# Editing a nanobody against a DUF3331 protein

The target is a DUF3331 domain-containing protein from Burkholderiaceae.

Target sequence: MSNAAANVMINVRIFERPSAHVLIIAWREAGRCCYSEQRWERTKASEAGVCALSGEAIAPGQPVFKPVGDPAPLNQKARIAESSVRDIVEPDDVLA

Starting nanobody (the binder), numbered sequentially along its chain: QVQLQESGGGLVQAGGSLRLTCALSERSSNLVSMGWFRQPPGKEREFVASLIWYDGSTHYTDSVKGRFTISRDNAENTLYLQMNSLKTEDTAVYYCAARIRVRGSRYEVYTYWGQGTQVTVSS

Here is the predicted structure of the unmutated complex.
């Protein structure tokens, strides 16, 4: 236990951004959940938070991606700031 | 191998202060951010504060603004959390975390956690 004091708790990997509004990611959260291909959709943040990729603050109203699914995934409260994935935006989509 | 070690926790009366320290075992050019999270009794881990490594900008959850200050040392191997005006609701295990980008990838990140340090605020 003490020898592994700083363990990876979450691994986040972006596989692709098929459009301005969709990310496909892998999410591995030790002891909780593992989603090998999880769809995330763009929305405006309803509350303050922190980006799972960068650690930057998220303000209410800020464009973010959130996991989608039915039933709701265990990581449903996680957010990725749009600004942290801007380099992979498909250029033909119009931001709402 | 990345290792995080928290220290500075303990028992303190409401209104008191504590300073948490997190030592990162080695410098990393891929360090994206460091931060503090806490897990109150019977609750899930929640965000407290973060520091973006490249520009030093800081972010706080609303309940700690004006009371807690996140900072780093000159060598940038150590993260601090100065906690003032402590309240009983601040009682939790406090965890240091580091986000490190996978070399050669902008789009893959690991979050590493320390073992945690207990902070108990008595009334």
């Amino acid at each position: 236990m003490s020898n592994a004091a700083a363990n990876v708790m979450i691994n986040v990997r972006i596989f692709e951004r098929p459009s301005a509004h969709v990310l496909i990611i892998a999410w591995r959260e030790a002891g909780r959940c593992c989603y090998s291909e999880q769809r995330w959709e763009r929305t405006k943040a309803s509350e303050a938070g922190v980006c799972a990729l960068s650690g930057e603050a998220i303000a209410p109203g800020q464009p973010v991606f959130k996991p989608v699914g039915d039933p709701a995934p265990l990581n449903q409260k996680a957010r990725i700031a749009e600004s942290s994935v801007r380099d992979i935006v498909e250029p033909d989509d119009v931001l709402a | 191998q990345v290792q995080l070690q928290e220290s500075g926790g303990g028992l303190v009366q409401a209104g008191g202060s504590l300073r948490l320290t997190c030592a990162l075992s080695e410098r990393s050019s891929n360090l994206v951010s460091m931060g503090w999270f806490r897990q109150p009794p019977g609750k899930e881990r929640e965000f407290v504060a973060s520091l973006i490594w490249y520009d030093g900008s800081t972010h706080y959850t609303d309940s700690v603004k004006g009371r807690f200050t996140i900072s780093r040392d000159n060598a940038e191997n150590t993260l601090y959390l100065q906690m003032n005006s402590l309240k009983t609701e601040d009682t939790a295990v406090y965890y240091c975390a580091a986000r490190i980008r996978v070399r050669g990838s902008r789009y893959e990140v690991y979050t590493y956690w320390g073992q945690g340090t207990q902070v108990t605020v008595s009334s």

All structures and binding outcomes here are predicted by a model, and none is measured experimentally.

## CDR2 and the CDR3 strand

Round 1. With the starting design as the reference, what happens when the binder takes H59->M in CDR2 and Y107->F in CDR3?

Prediction: The pair is very harmful. In the reference, H59 rests on target A57, while Y107 makes a backbone hydrogen bond with target I14 and packs against I14 and I88. Both edits remove polar groups, but the variant has no reliable pose to show which matters.

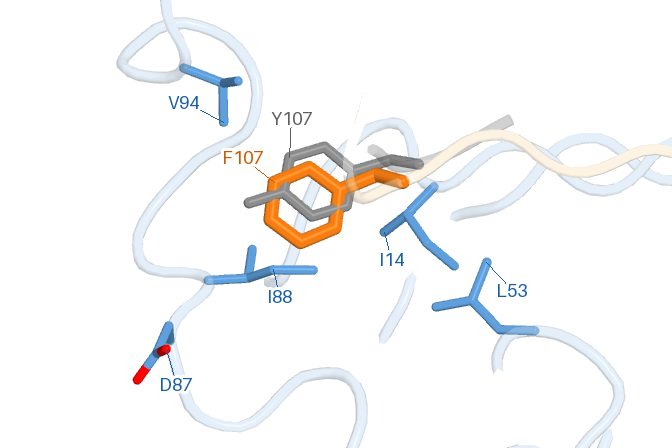
Y107->F near target I14, D87 and I88, with the old side chain in gray, the new one in orange and target residues in blue. These views use one predicted model apiece and draw its polar contacts as dashes; the discussion ignores those that don't recur across predictions.

Round 2. How does Y110->N in CDR3 fare?

Prediction: The modelled interface improves. The tyrosine only leans on target N11, whereas asparagine hydrogen-bonds to it, although binder V109 loses its backbone bond to that residue. A compact amide probably suits this polar neighbor better than a ring. N110 enters the reference.

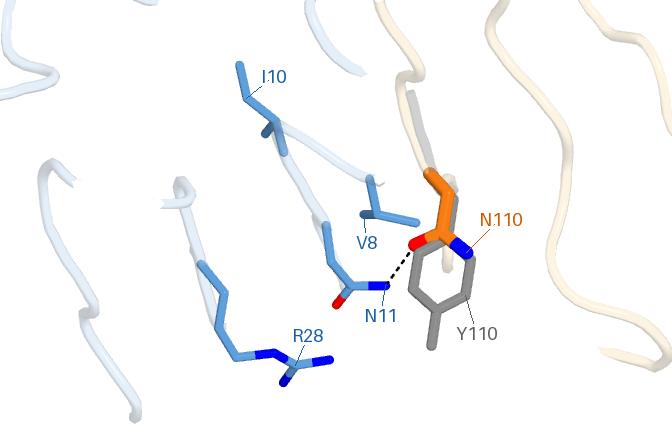
Y110->N beside target I10 and N11.

Round 3. What does I52->K do in CDR2, next to target E56?

Prediction: It is computed to be unfavorable. Isoleucine packs against E56, but lysine only grazes it despite their opposite charges. Binder N110 gains contact with target M9, yet binder S33 and S50 lose their hydrogen bonds to the backbone of target S54 and G55, which may explain the cost.

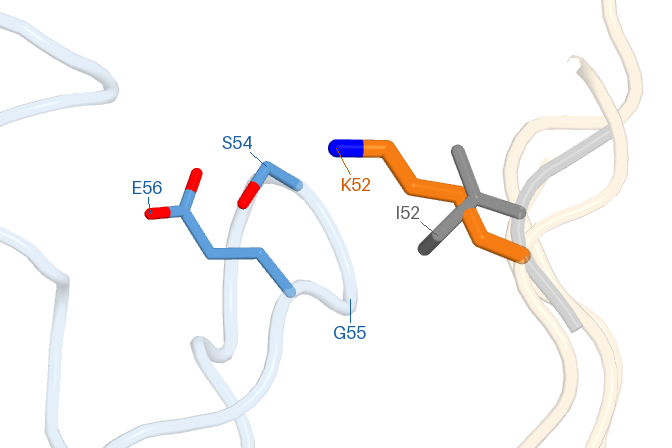
I52->K near target S54, G55 and E56.

## CDR1 and the surface around target G55

Round 4. Does S29->P in CDR1 make a difference?

Prediction: The edit is harmless and brings no gain. Proline restricts the backbone, but neither residue keeps in contact with the target. The reference retains serine.

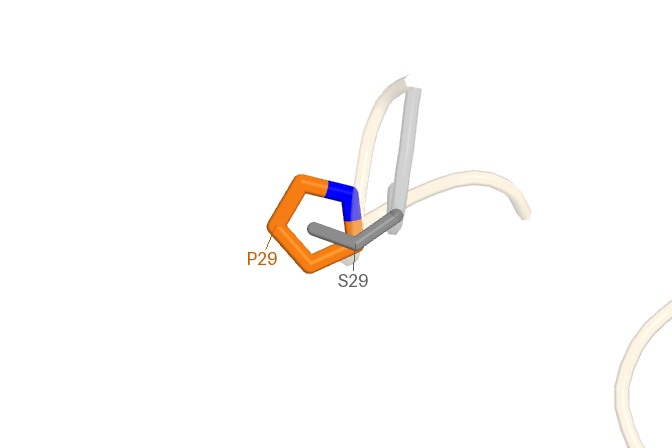
S29->P, with no target residue near enough to draw.

Round 5. What follows from D55->S in CDR2 together with R99->Q in CDR3?

Prediction: The modelled interface deteriorates sharply. Binder D55 has no lasting target contact, while R99 hydrogen-bonds to the backbone of target A52 and lies against S54 and G55. Each edit removes a charge, and with no dependable pose their effects cannot be separated.

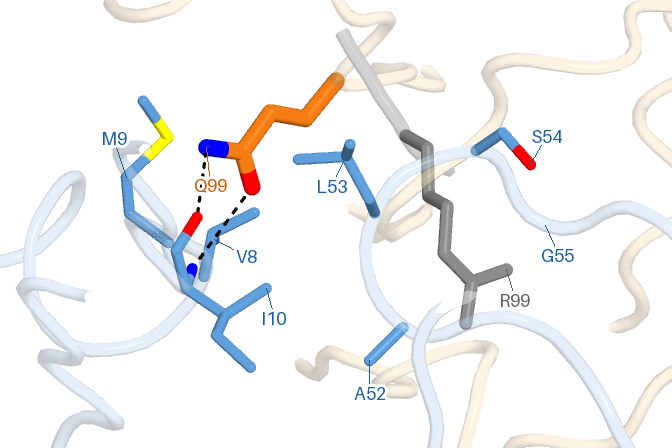
R99->Q near target A52, S54 and G55.

Round 6. And if R99->Q is paired with I52->K?

Prediction: This combination is helpful, and both edits join the reference. K52 packs on target E56, and Q99 hydrogen-bonds to the backbone of target C51, A52 and G55. Binder F47 gains contact with target G49, while binder V32 and S33 let go of target S54.

Since I52->K alone is unfavorable, glutamine makes the difference in this setting. Its amide both donates and accepts hydrogen bonds, which plausibly suits exposed backbone. Round 5 may therefore reflect the loss of binder D55, or a need for K52 alongside Q99.

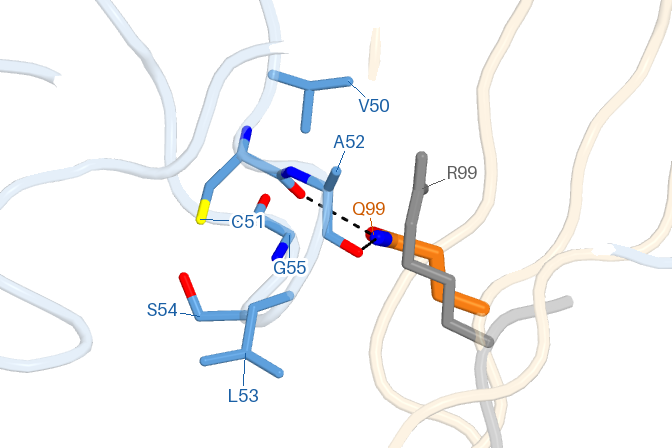
R99->Q beside target C51, A52 and G55.

## The flanks of CDR3 and CDR2

Round 7. How does the design respond to Y112->Q in CDR3?

Prediction: The effect is neutral. Tyrosine packs on target M9, whereas glutamine just brushes target N7, V8 and M9. The ring seems dispensable here, though the reference keeps it.

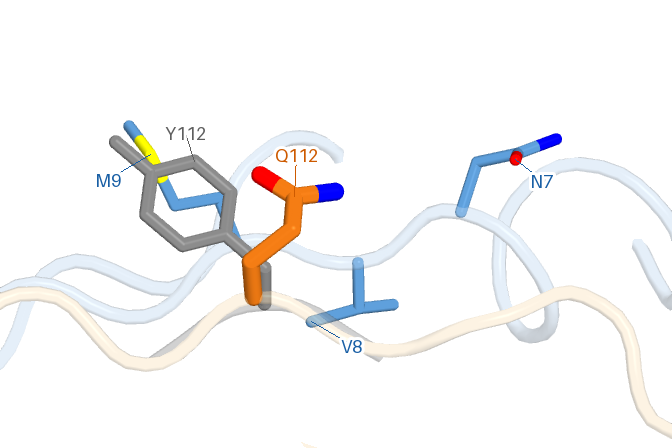
Y112->Q near target N7, V8 and M9.

Round 8. What about V102->I, also in CDR3?

Prediction: It is harmless, with no benefit. Both side chains make only glancing contact with target N11, so the added carbon apparently finds little to pack against. V102 stays.

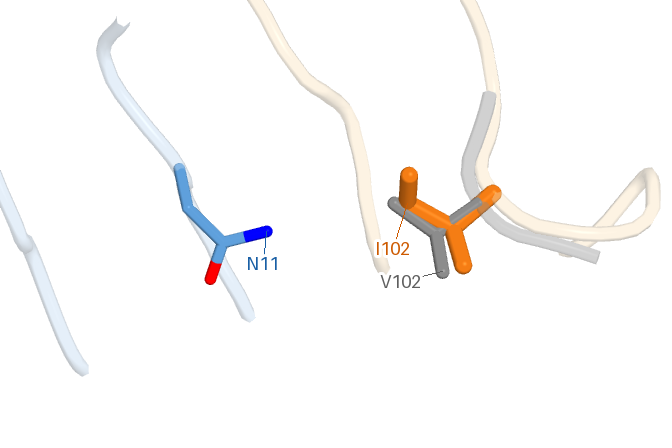
V102->I near target N11.

Round 9. What do V102->N and Y107->V do together?

Prediction: They are strongly unfavorable. N102 remains at the fringe of target N11. V107 keeps the backbone bond to target I14, packs on I14 and I88 and adds V94, but lacks the hydrogen bond that Y107 makes to target D87 in this reference. Losing the ring's broad surface may be costly, although N102 could also contribute.

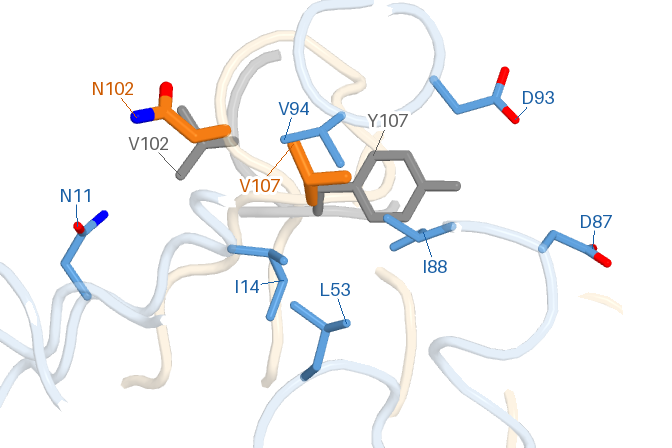
Y107->V and V102->N near target N11, I14, D87, I88 and V94.

Round 10. In CDR2, what comes of K52->I combined with Y54->K?

Prediction: The modelled interface deteriorates. I52 packs on target G55 and E56, and binder position 54 stays clear of the target with either residue. Binder V32 and E108 also gain packing on target S54 and N11, respectively, so contacts do not explain the decline. Moving the positive charge away from target E56 is one possible cause, and K52 remains.

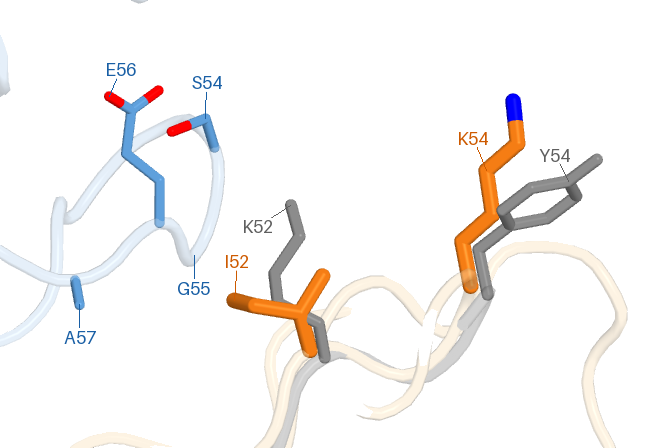
K52->I and Y54->K near target G55 and E56.

## CDR3 along the target strand

Round 11. How do E108->I and V109->A fare?

Prediction: The pair is very harmful, leaving no trustworthy pose. In the reference, E108 hydrogen-bonds to target N11 and lies against R13, while V109 pairs its backbone with target V12 and packs on L53. The edits remove an acid beside an arginine and shrink a hydrophobic contact, and either could matter.

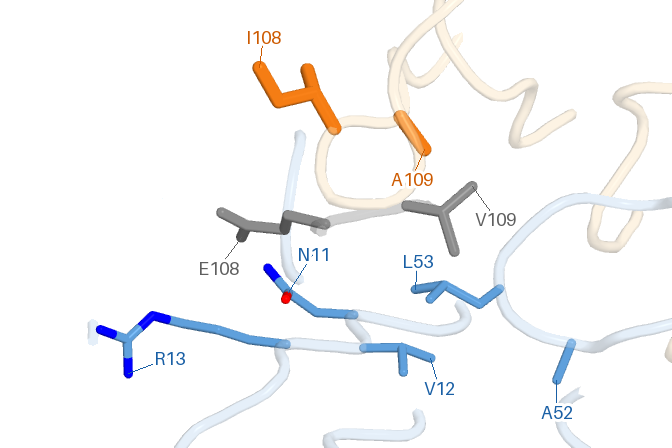
E108->I and V109->A near target N11, V12, R13 and L53.

Round 12. What does E108->W do by itself?

Prediction: It is computed to be highly unfavorable. Tryptophan preserves the hydrogen bond to target N11 and the packing on R13, and binder V32 gains contact with target S54. Contacts alone thus miss the cause, which may be the lost negative charge near R13 or the added bulk.

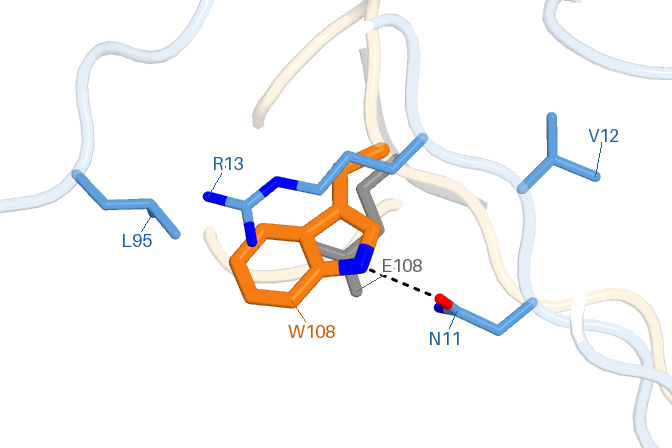
E108->W beside target N11 and R13.

Round 13. What is the effect of N110->S?

Prediction: The edit is harmful. Like asparagine, serine packs on target M9 and hydrogen-bonds to N11, and binder V32 again picks up target S54. The contacts offer no clear reason, though the longer amide may fit more snugly than a small hydroxyl.

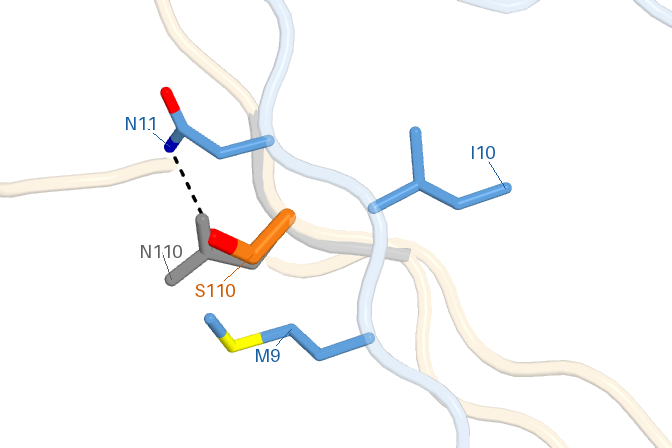
N110->S beside target M9 and N11.

Round 14. What happens with S50->D in CDR2 plus V109->L?

Prediction: The modelled interface deteriorates greatly, and the binder shifts. Binder S50 only skims target V50, whereas D50 lands on target M9. L109 loses the backbone pairing with target V12 and scarcely reaches I10 and L53, while binder Q99 loses its bonds to target A52 and G55. Either the new charge or the longer side chain could displace the binder.

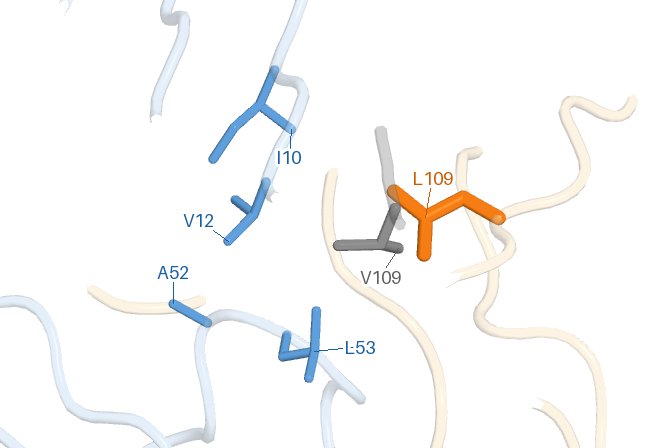
V109->L near target I10, V12 and L53.

Round 15. How about E108->Y with V109->S?

Prediction: Together they are strongly unfavorable. Y108 packs on target N11 and R13 without the hydrogen bond to N11. S109 retains the pairing with target V12 and the contact with L53, even adding a bond to the L53 backbone. That bond may be poor compensation for losing both an acid and a hydrophobic side chain.

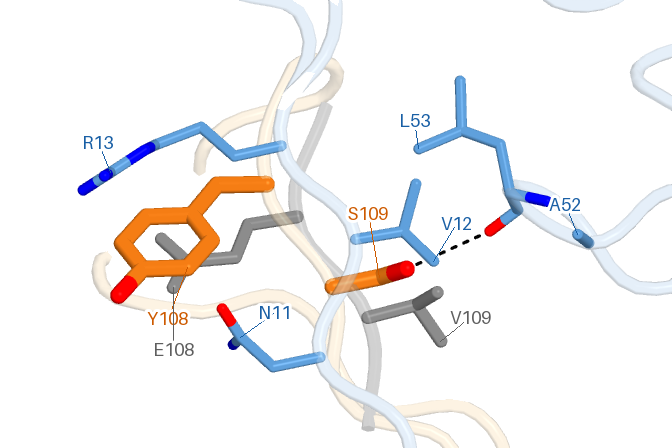
E108->Y and V109->S near target N11, V12, R13 and L53.

Round 16. What does N110->W bring?

Prediction: It is very harmful. The asparagine's contacts with target M9 and N11 give way to a complex that cannot be placed with confidence. Since tyrosine also trails asparagine here, large rings probably crowd the site.

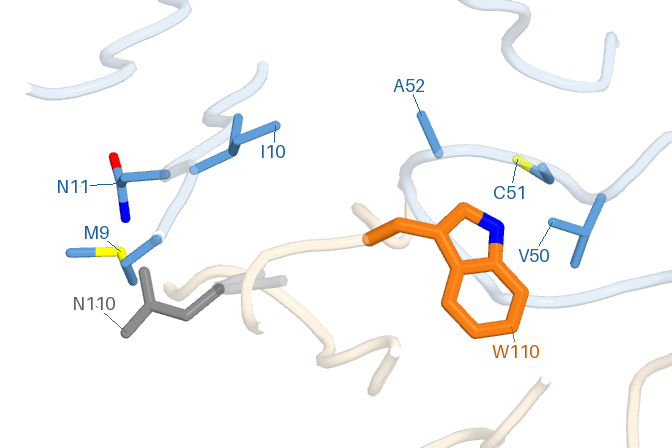
N110->W laid onto the reference pose, near target M9, N11 and V50.

Round 17. What results from Y107->F with Y112->W?

Prediction: The pair is computed to be favorable and becomes the reference. F107 gives up the hydrogen bond to target D87 but keeps the backbone bond to I14 and the packing on I14 and I88. W112 lies on target M9, as tyrosine does. Better hydrophobic packing is plausible, though neither edit can be credited alone. The tolerance of F107 here points toward H59->M as the problem in round 1, albeit in a different background.

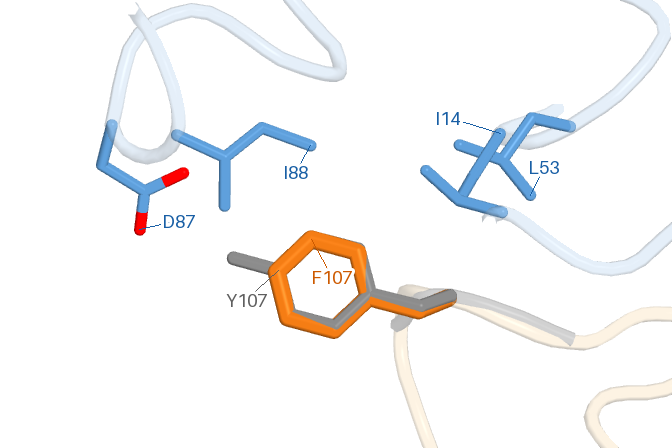
Y107->F near target I14, D87 and I88.

## What the target wants

The best design carries I52->K, R99->Q, Y107->F, Y110->N and Y112->W. Its predicted binding is far better than the starting design's, with a confidently modelled interface.

Final sequence: QVQLQESGGGLVQAGGSLRLTCALSERSSNLVSMGWFRQPPGKEREFVASLKWYDGSTHYTDSVKGRFTISRDNAENTLYLQMNSLKTEDTAVYYCAAQIRVRGSRFEVNTWWGQGTQVTVSS

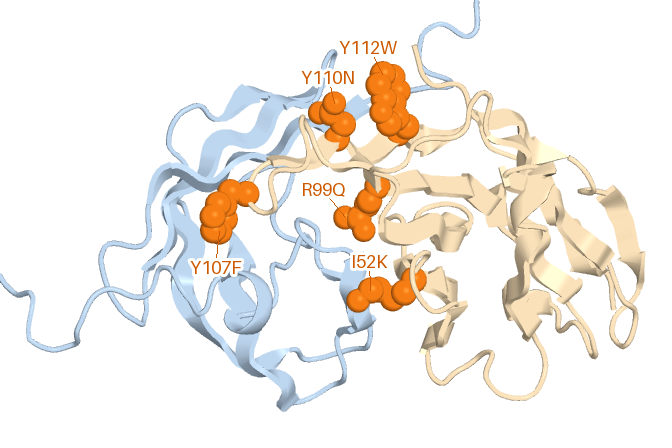
The final complex, with the target in pale blue, the binder in pale orange and the changed side chains as orange spheres.

The predictions favor a binder that runs alongside the target's strand, with the backbones of binder F107, V109, T111 and W113 bonded to target I14, V12, I10 and V8. Along this stretch they favor an aromatic at binder position 107 against target I14 and I88, glutamate at 108 beside target R13, and a compact amide at 110 for target N11. Valine at 109, on target L53, is worth keeping, though its replacements all come with other edits. Position 112 is more permissive, with tryptophan on target M9 in the best design. Binder R106 adds a salt bridge to target D87.

On the adjoining surface, the predictions favor binder Q99 against the backbone of target C51, A52 and G55, combined with K52 beside target E56. Binder H59 bonds to the backbone of target G49 and I58, while framework F37 and F47 cover target V50.

They disfavor large rings at binder positions 108 and 110, serine at 110, and K52 without Q99. Valine at 107 and replacements of binder S50, D55 or H59 also deserve caution, on the weaker evidence of paired edits. The single edits at peripheral binder positions 29 and 102 offer no predicted gain.